# Mutating an antibody Fv against the PUA domain of a probable tRNA pseudouridine synthase B

Our target was the PUA domain of the probable tRNA pseudouridine synthase B from Pyrococcus horikoshii.

Target sequence: LPKIWIKDSAVAAVAHGANLTVPGIVKLNVGIKRGDLVAIMTLKDELVALGKAMMTSQEMMQRSKGIAVDVEKVFM

Starting heavy chain (HC) and light chain (LC), each numbered sequentially: VH: EVQLVESGGGLVQPGGSLRLSCAASGFTFSDYFMSWVRQAPGKGPEWVANINPEGDSTHYVDSVKGRFTISRDNAKNSLYLQMNSLRAEDTAVYYCARISDIDPYLDYWGQGTLVTVSS VL: DIQMTQSPSSLSASVGDRVTVTCRASEFVDHLLNWYQQKPGKAPKVLIYAADDLESGVPSRFSGSGSGTDFTLTISSLQPEDFATYYCQQMNYKSSTFGQGTKLEIK

Predicted starting complex, target first:
Amino acid sequence: LPKIWIKDSAVAAVAHGANLTVPGIVKLNVGIKRGDLVAIMTLKDELVALGKAMMTSQEMMQRSKGIAVDVEKVFM
Amino acid sequence: EVQLVESGGGLVQPGGSLRLSCAASGFTFSDYFMSWVRQAPGKGPEWVANINPEGDSTHYVDSVKGRFTISRDNAKNSLYLQMNSLRAEDTAVYYCARISDIDPYLDYWGQGTLVTVSS
Amino acid sequence: DIQMTQSPSSLSASVGDRVTVTCRASEFVDHLLNWYQQKPGKAPKVLIYAADDLESGVPSRFSGSGSGTDFTLTISSLQPEDFATYYCQQMNYKSSTFGQGTKLEIK
Repeated sequence: LPKIWIKDSAVAAVAHGANLTVPGIVKLNVGIKRGDLVAIMTLKDELVALGKAMMTSQEMMQRSKGIAVDVEKVFM
Repeated sequence: EVQLVESGGGLVQPGGSLRLSCAASGFTFSDYFMSWVRQAPGKGPEWVANINPEGDSTHYVDSVKGRFTISRDNAKNSLYLQMNSLRAEDTAVYYCARISDIDPYLDYWGQGTLVTVSS
Repeated sequence: DIQMTQSPSSLSASVGDRVTVTCRASEFVDHLLNWYQQKPGKAPKVLIYAADDLESGVPSRFSGSGSGTDFTLTISSLQPEDFATYYCQQMNYKSSTFGQGTKLEIK
């Protein structure tokens, strides 16, 4: 699955099912399209959640705010 | 022109049921998250429920969980709210609203349909 | 549950005044904060979304600011048609909470 790595400060919120917003993103795979199933990862490469991308990879890199991933299933 | 038209409101006794409908036009309904929001007389709006474009993910305010069901029929461009076990505190104008995309907000609202729950 | 507290609950101001309304979230909501205007007998109408983005067609005298928990709606030069009740809202795809409203009276 395409991956999005998030800040330590965002992990707890996503682990409780909150949507991932752009400011929480540290790095991501290229080629993500809106609607893709994506994996949200800690910086230590631990799986936090799966969700639906609400933005493309380019939008996630270019925007300063907004919902990047609608979280669907939590693993932490 | 985006239009949302609610129907199905009325007077109902406590414990009764009512089904609200919302007819959507002027946009591709199946692409959008949708919401029900209610407003009791003299009060501010209260969010009731959200549904995703596919209709398979729903979320509710705690006070209506187990009693209300949001659903949609994308072939008919219609949104629904099934309300069971109605209580006096459910008395409100119920609005159908469209949720905007990656910056979620309610960009279009219907005119509302009144639900009165009274003995 | 996220609680949204607006302040003040009501205010009076004259045409031409600068008016400020605040909204505080009980939890961090990032920029997921919207402002709506409601006139009697009508549905609310969005003014500001994502904390500080102006909805198309809304006059530029309206502006929003803030992030996290503390947010402000500003009307830079109040007009007679701005008499209304204003609501903040935190919103994502899973839940939403509105503030209790601020009633703005002109004069």

Every structure and outcome here was predicted by computer, and binding was never measured.

## 1. LC L32I

We began with LC L32I, in CDR-L1, and the modelled interface deteriorated sharply. LC Leu32 had rested against target Thr21 and Ile67, but with isoleucine the antibody could not be placed reliably. The two side chains are isomers, so shape was the likely problem: isoleucine branches closer to the backbone. The starting design remained the parent sequence.

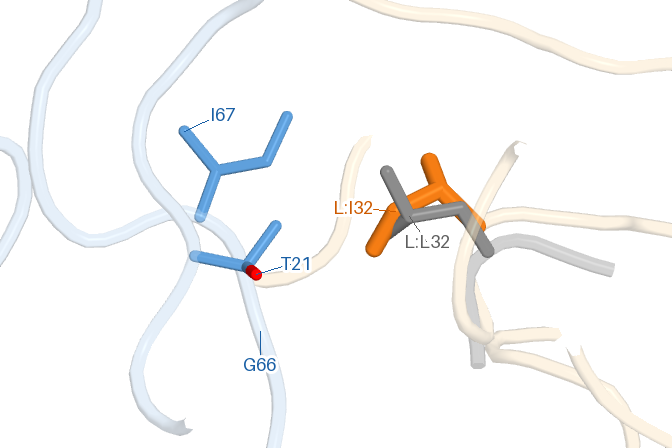
LC L32I beside target Thr21, Gly66 and Ile67, with the old side chain in gray, the new one in orange and target residues in blue. Here and below, any dashes link polar atoms that lie close in one sampled model; the text follows the consensus of the predictions, so the two can differ.

## 2. LC D30L

In the same loop, LC D30L brought a large predicted loss. LC Asp30 had both touched target Thr21 and hydrogen-bonded to it. Leucine's side chain cannot make such a bond, which may have contributed, although the variant gave no trustworthy complex to inspect. The aspartate stayed.

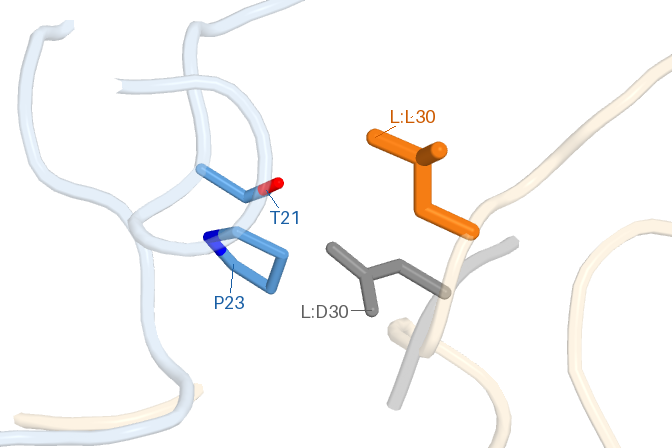
LC D30L with target Thr21 and Pro23.

## 3. HC F33D

Over in CDR-H1, HC F33D made the modelled interface much worse. The ring of HC Phe33 had lain against target Met54, a common pairing of aromatic and sulfur-containing side chains. With aspartate, the binding mode became uncertain. A small, charged group was presumably a poor partner for methionine, and the mutation was dropped.

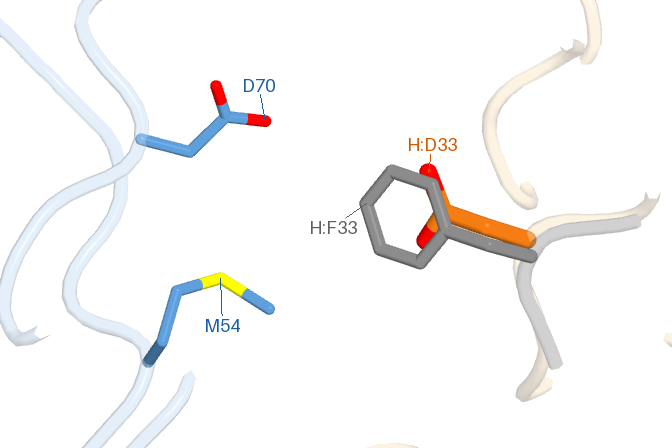
HC F33D with target Met54 and Asp70.

## 4. LC N92E and Y93H

Two CDR-L3 mutations came together, LC N92E and Y93H, and the predicted loss was large. LC Asn92 had only grazed target Asn19 and Ile67, whereas LC Tyr93 had packed against target Met54, Ile67 and Asp70. No dependable arrangement emerged for the pair, which was set aside. Either the added charge or the smaller, more polar ring could have been responsible.

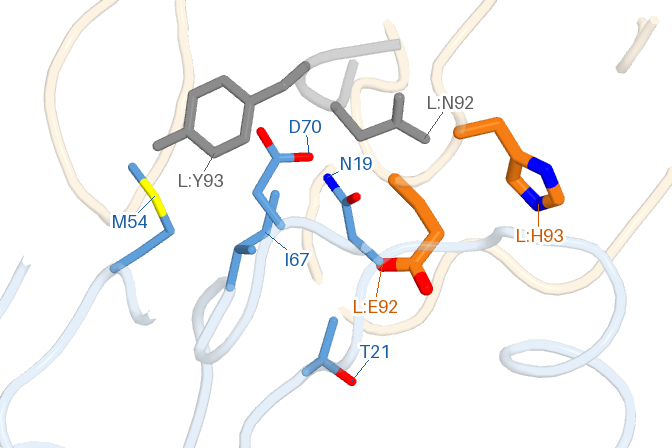
LC N92E and Y93H laid onto the parent's pose, with target Asn19, Thr21, Met54, Ile67 and Asp70.

## 5. LC Y93F

With LC Y93F, the modelled interface was essentially unchanged. Phenylalanine kept the packing against target Met54, Ile67 and Asp70, and a backbone hydrogen bond to target Asn19 appeared. The tyrosine hydroxyl therefore seemed dispensable. With no clear gain, the parent sequence kept its tyrosine.

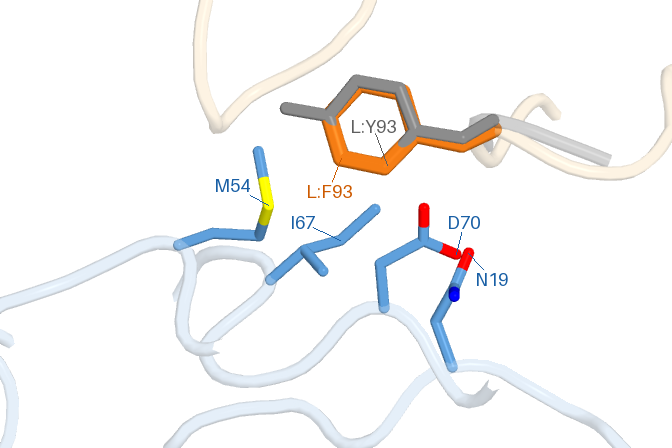
LC Y93F among target Asn19, Met54, Ile67 and Asp70.

## 6. HC I102V

Next came HC I102V, in CDR-H3, and the modelled interface improved. HC Ile102 had contacted target Met54, Met55 and Arg63, while its backbone hydrogen-bonded to that of target Ile67. Valine, one carbon smaller, gave up only the arginine contact. Elsewhere, LC Tyr93 gained a backbone hydrogen bond to target Asn19. Perhaps the trimmed side chain let the loops settle more comfortably. This variant became the parent sequence.

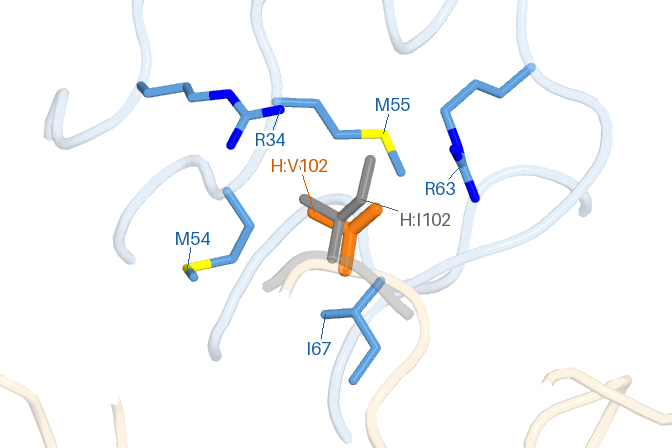
HC I102V with target Arg34, Met54, Met55, Arg63 and Ile67.

## 7. LC D30R and L32R

A heavy predicted loss followed LC D30R and L32R in CDR-L1. In the parent sequence, LC Asp30 hydrogen-bonded to target Thr21 and touched Pro23, while LC Leu32 covered target Thr21 and Ile67. The variant had no well-defined binding position and was discarded. Two long, positive side chains may have crowded this uncharged patch, though the pair could not tell us each one's share.

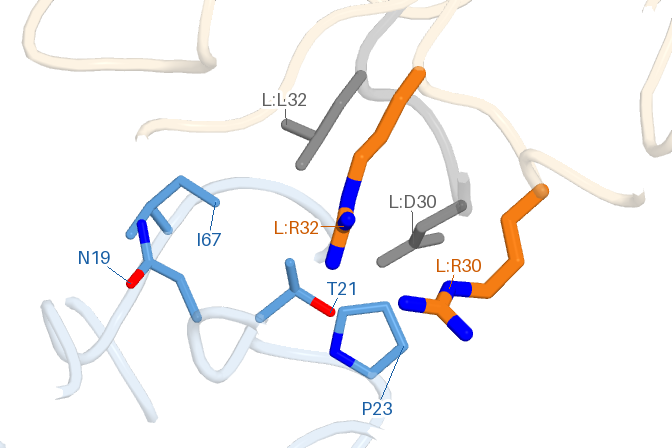
LC D30R and L32R with target Asn19, Thr21, Pro23 and Ile67.

## 8. LC D53V

When LC D53V was made in CDR-L2, the modelled interface deteriorated badly. LC Asp53 had formed a salt bridge with target Lys65, which valine scarcely reached. Packing also disappeared between LC Ala50 and that lysine, and between LC Asp30 and target Pro23. The salt bridge may thus have helped seat the neighbouring contacts. The parent sequence was retained.

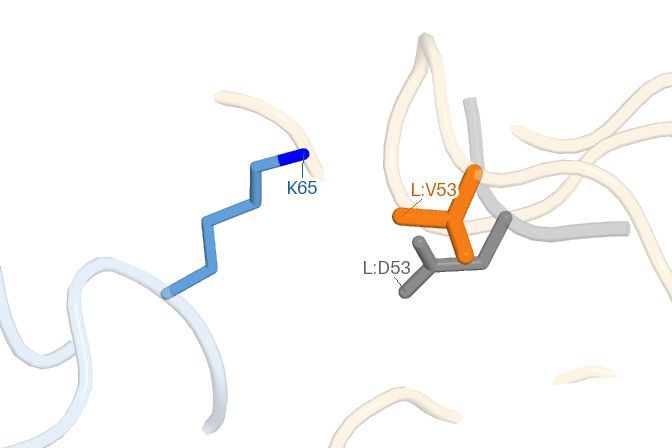
LC D53V beside target Lys65.

## 9. HC P104F and LC Y93R

Combining HC P104F in CDR-H3 with LC Y93R in CDR-L3 produced a large predicted loss. HC Pro104 had leaned on target Ile67. LC Tyr93 had contacted target Asn19, Met54, Ile67 and Asp70. The new complex was too uncertain to read, so I can only suggest that a reshaped heavy-chain loop, a charge on hydrophobic surface, or both did the damage. Neither mutation was kept.

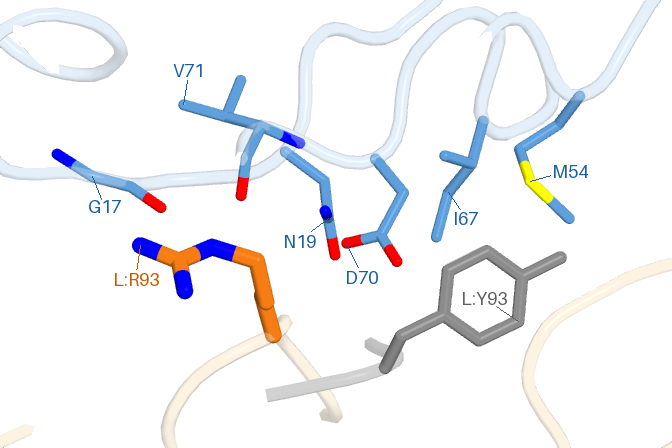
LC Y93R laid onto the parent's pose, with target Gly17, Asn19, Met54, Ile67, Asp70 and Val71.

## 10. HC V102I and P104I

The reversion HC V102I, paired with HC P104I, left the modelled interface far poorer. HC Ile104 still touched target Ile67, as proline had. HC Ile102, however, contacted only target Arg63, losing both methionines and the backbone bond to target Ile67. LC Tyr93 lost its bond to target Asn19, and LC Lys94 its packing on target Gly17 and Val71, although LC Asp30 regained packing on target Thr21.

Remember that HC Ile102 had reached those methionines in the starting design. That suggests the rigid proline had been holding the loop in shape. The parent sequence stood.

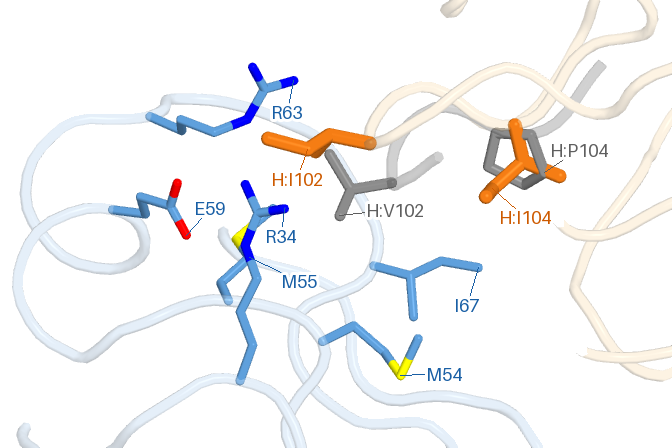
HC V102I and P104I with target Arg34, Met54, Met55, Glu59, Arg63 and Ile67.

## 11. LC D52M

Back in CDR-L2, LC D52M caused a steep predicted loss. LC Asp52 had been the other salt-bridge partner of target Lys65, and with neutral methionine no convincing complex was found. Apparently the neighbouring LC Asp53 could not compensate, and both aspartates remained.

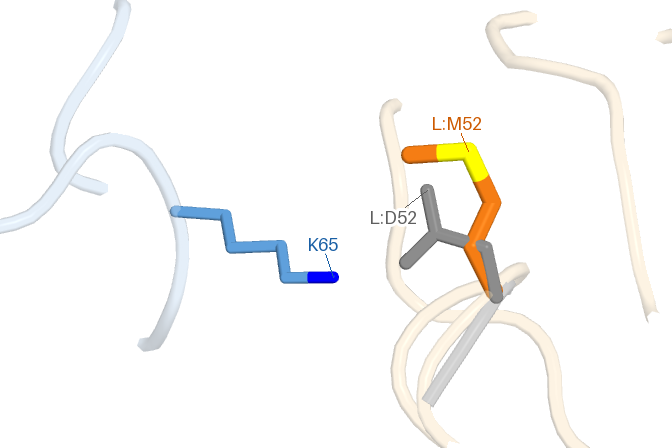
LC D52M laid onto the parent's pose, beside target Lys65.

## 12. LC L32R

Here LC L32R appeared alone, and the modelled interface deteriorated severely. Leucine's contacts with target Thr21 and Ile67 gave way to an unresolved binding mode, so this arginine was harmful even with LC Asp30 intact. Taken with the isoleucine variant, it suggested that the site needed both leucine's hydrophobicity and its shape. Leucine stayed.

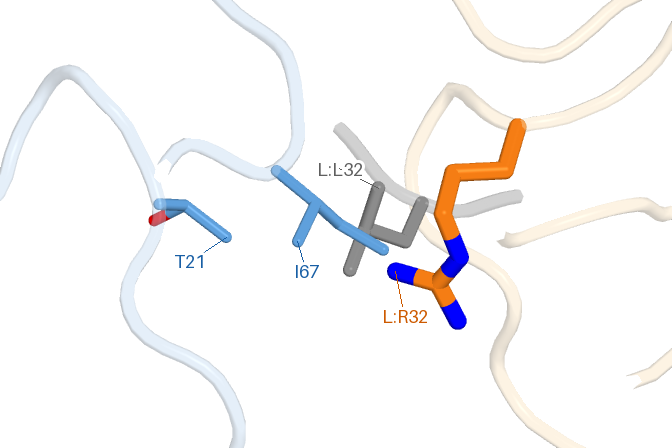
LC L32R with target Thr21 and Ile67.

## 13. LC N92D and Y93L

The CDR-L3 pair LC N92D and Y93L delivered a predicted gain. LC Asp92 packed against target Asn19, which asparagine had merely brushed. LC Leu93 lost tyrosine's contacts with target Asn19 but kept those with Met54, Ile67 and Asp70, so an aromatic ring was evidently not essential. We cannot credit either mutation separately, and both entered the parent sequence alongside HC I102V.

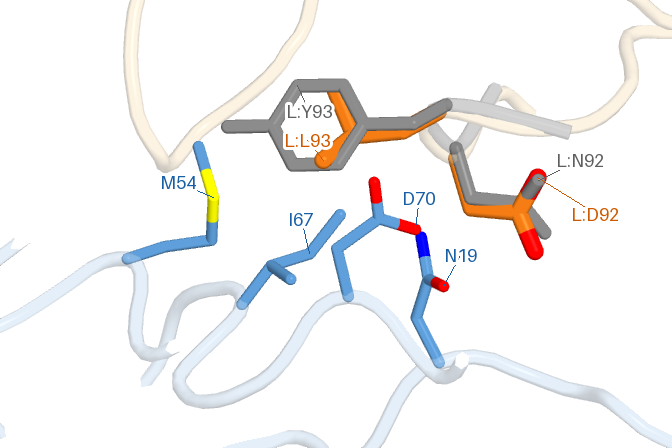
LC N92D and Y93L with target Asn19, Met54, Ile67 and Asp70.

## 14. LC D92V and L93I

At those same positions, LC D92V and L93I led to a large predicted loss. The parent's residues had contacted target Asn19, Met54, Ile67 and Asp70, but this variant could not be positioned with any certainty. Valine and isoleucine both branch at the beta carbon, which restricts the backbone, and either might have distorted the loop. The pair was rejected.

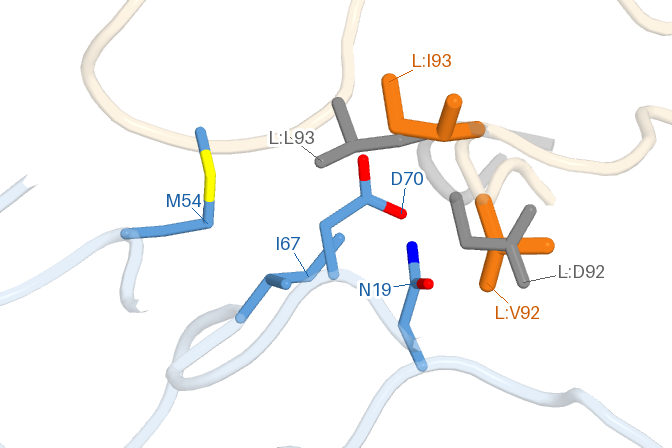
LC D92V and L93I laid onto the parent's pose, with target Asn19, Met54, Ile67 and Asp70.

## 15. LC M91L

With LC M91L, also in CDR-L3, the modelled interface improved. Neither methionine nor leucine made lasting contact with the target, so direct contacts did not explain this. Elsewhere, LC Asp30 gained packing on target Thr21, and LC Lys94 gained a hydrogen bond to target Asn19 while losing contact with target Gly17. A subtle repositioning of the light-chain loops is plausible. The mutation joined the parent sequence.

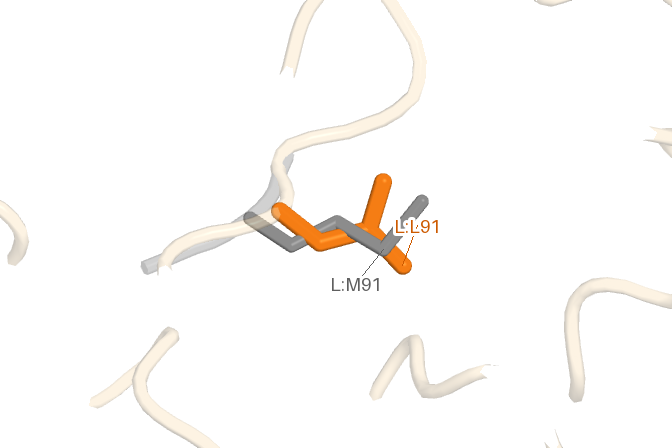
LC M91L, with no target residue near enough to be drawn.

## 16. LC D53N

LC D53N, in CDR-L2, gave a predicted loss. The salt bridge to target Lys65 became a hydrogen bond from a neutral amide. Notice that this cost less than valine had in an earlier parent sequence, suggesting that a polar contact recovered part of what the charge provided. Aspartate was kept.

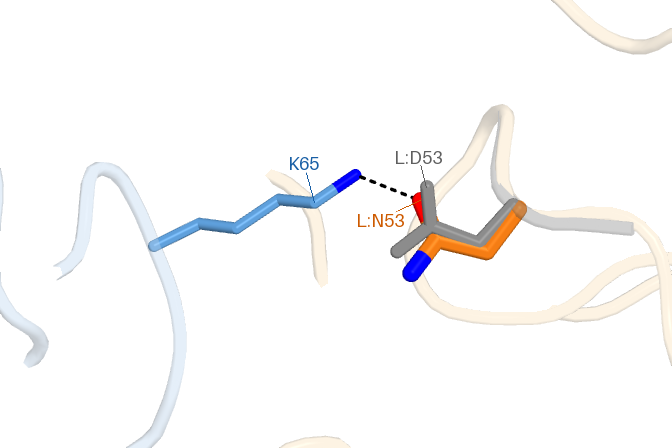
LC D53N beside target Lys65.

## 17. HC D101F

After HC D101F in CDR-H3, the modelled interface deteriorated greatly. HC Asp101 had formed a salt bridge with target Arg34, whereas phenylalanine lay against target Met54. Meanwhile, HC Val102 lost that methionine and picked up target Gly66. The ring seemed to have sacrificed a charge pair only to take over its neighbour's contact, and it was not carried forward.

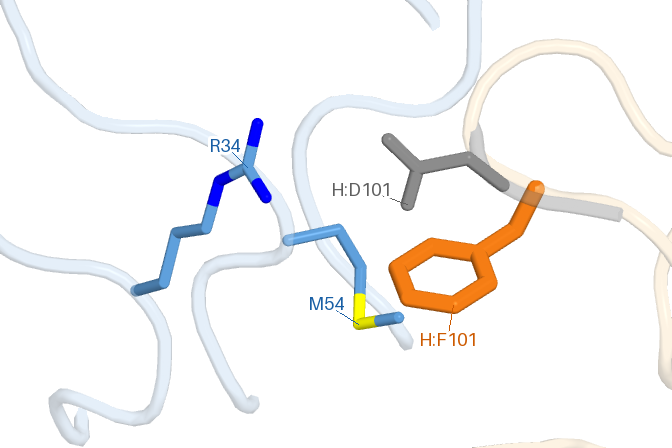
HC D101F with target Arg34 and Met54.

## 18. LC D30G

Removing a CDR-L1 side chain through LC D30G resulted in a predicted loss. Aspartate had hydrogen-bonded to target Thr21 and packed against Thr21 and Pro23. Glycine held no consistent contact, and LC Leu32 also lost target Thr21. The loss was milder than with leucine earlier, perhaps because a gap was easier to tolerate than unsuitable bulk. The parent sequence was unchanged.

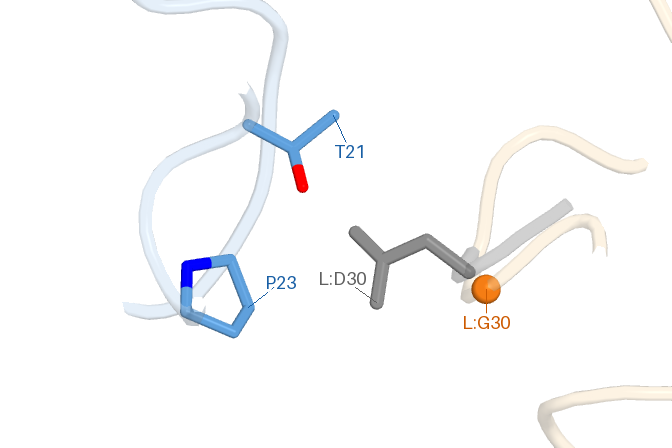
LC D30G with target Thr21 and Pro23.

## The final design and what the predictions favored

The best design was variant 15, carrying HC I102V with LC M91L, N92D and Y93L. It showed a large predicted gain over the start, and its interface was modelled with confidence.

Final sequence: VH: EVQLVESGGGLVQPGGSLRLSCAASGFTFSDYFMSWVRQAPGKGPEWVANINPEGDSTHYVDSVKGRFTISRDNAKNSLYLQMNSLRAEDTAVYYCARISDVDPYLDYWGQGTLVTVSS VL: DIQMTQSPSSLSASVGDRVTVTCRASEFVDHLLNWYQQKPGKAPKVLIYAADDLESGVPSRFSGSGSGTDFTLTISSLQPEDFATYYCQQLDLKSSTFGQGTKLEIK

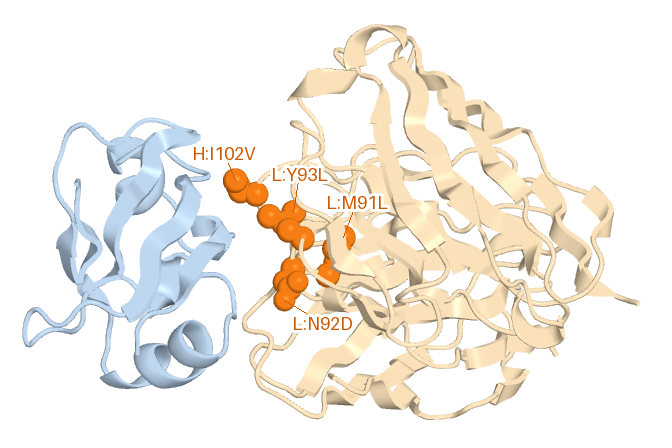
The whole final complex, with the target in pale blue, the binder in pale orange and side chains that differ from the start as orange spheres.

So what did this target want? The predictions favored well-fitted hydrophobic side chains over target Met54, Met55 and Ile67. HC Phe33 and Val102 covered the methionine patch, with the valine also bonding backbone to backbone with target Ile67. HC Pro104, LC Leu32 and LC Leu93 gathered around that isoleucine. Away from direct contact, leucine was preferred to methionine at LC position 91.

Around this centre, they favored complementary charges: LC Asp52 and Asp53 for target Lys65, and HC Asp101 for target Arg34. Further salt bridges joined HC Glu54, HC Asp103 and LC Lys94 to target Lys52, Arg63 and Asp70, respectively, though no variant tested them. Short polar residues suited the remaining edge, where LC Asp30 hydrogen-bonded to target Thr21 and LC Asp92 made a backbone hydrogen bond with target Asn19.

The predictions argued against removing the aspartates facing target Thr21, Arg34 and Lys65, and against putting charge at HC position 33 or LC position 32. Replacing HC Pro104 and adding beta branching at LC positions 92 and 93 also fared poorly, although only paired mutations tested these. Even isoleucine for LC Leu32 was disfavored, so hydrophobicity appeared to help only when the shape fitted too.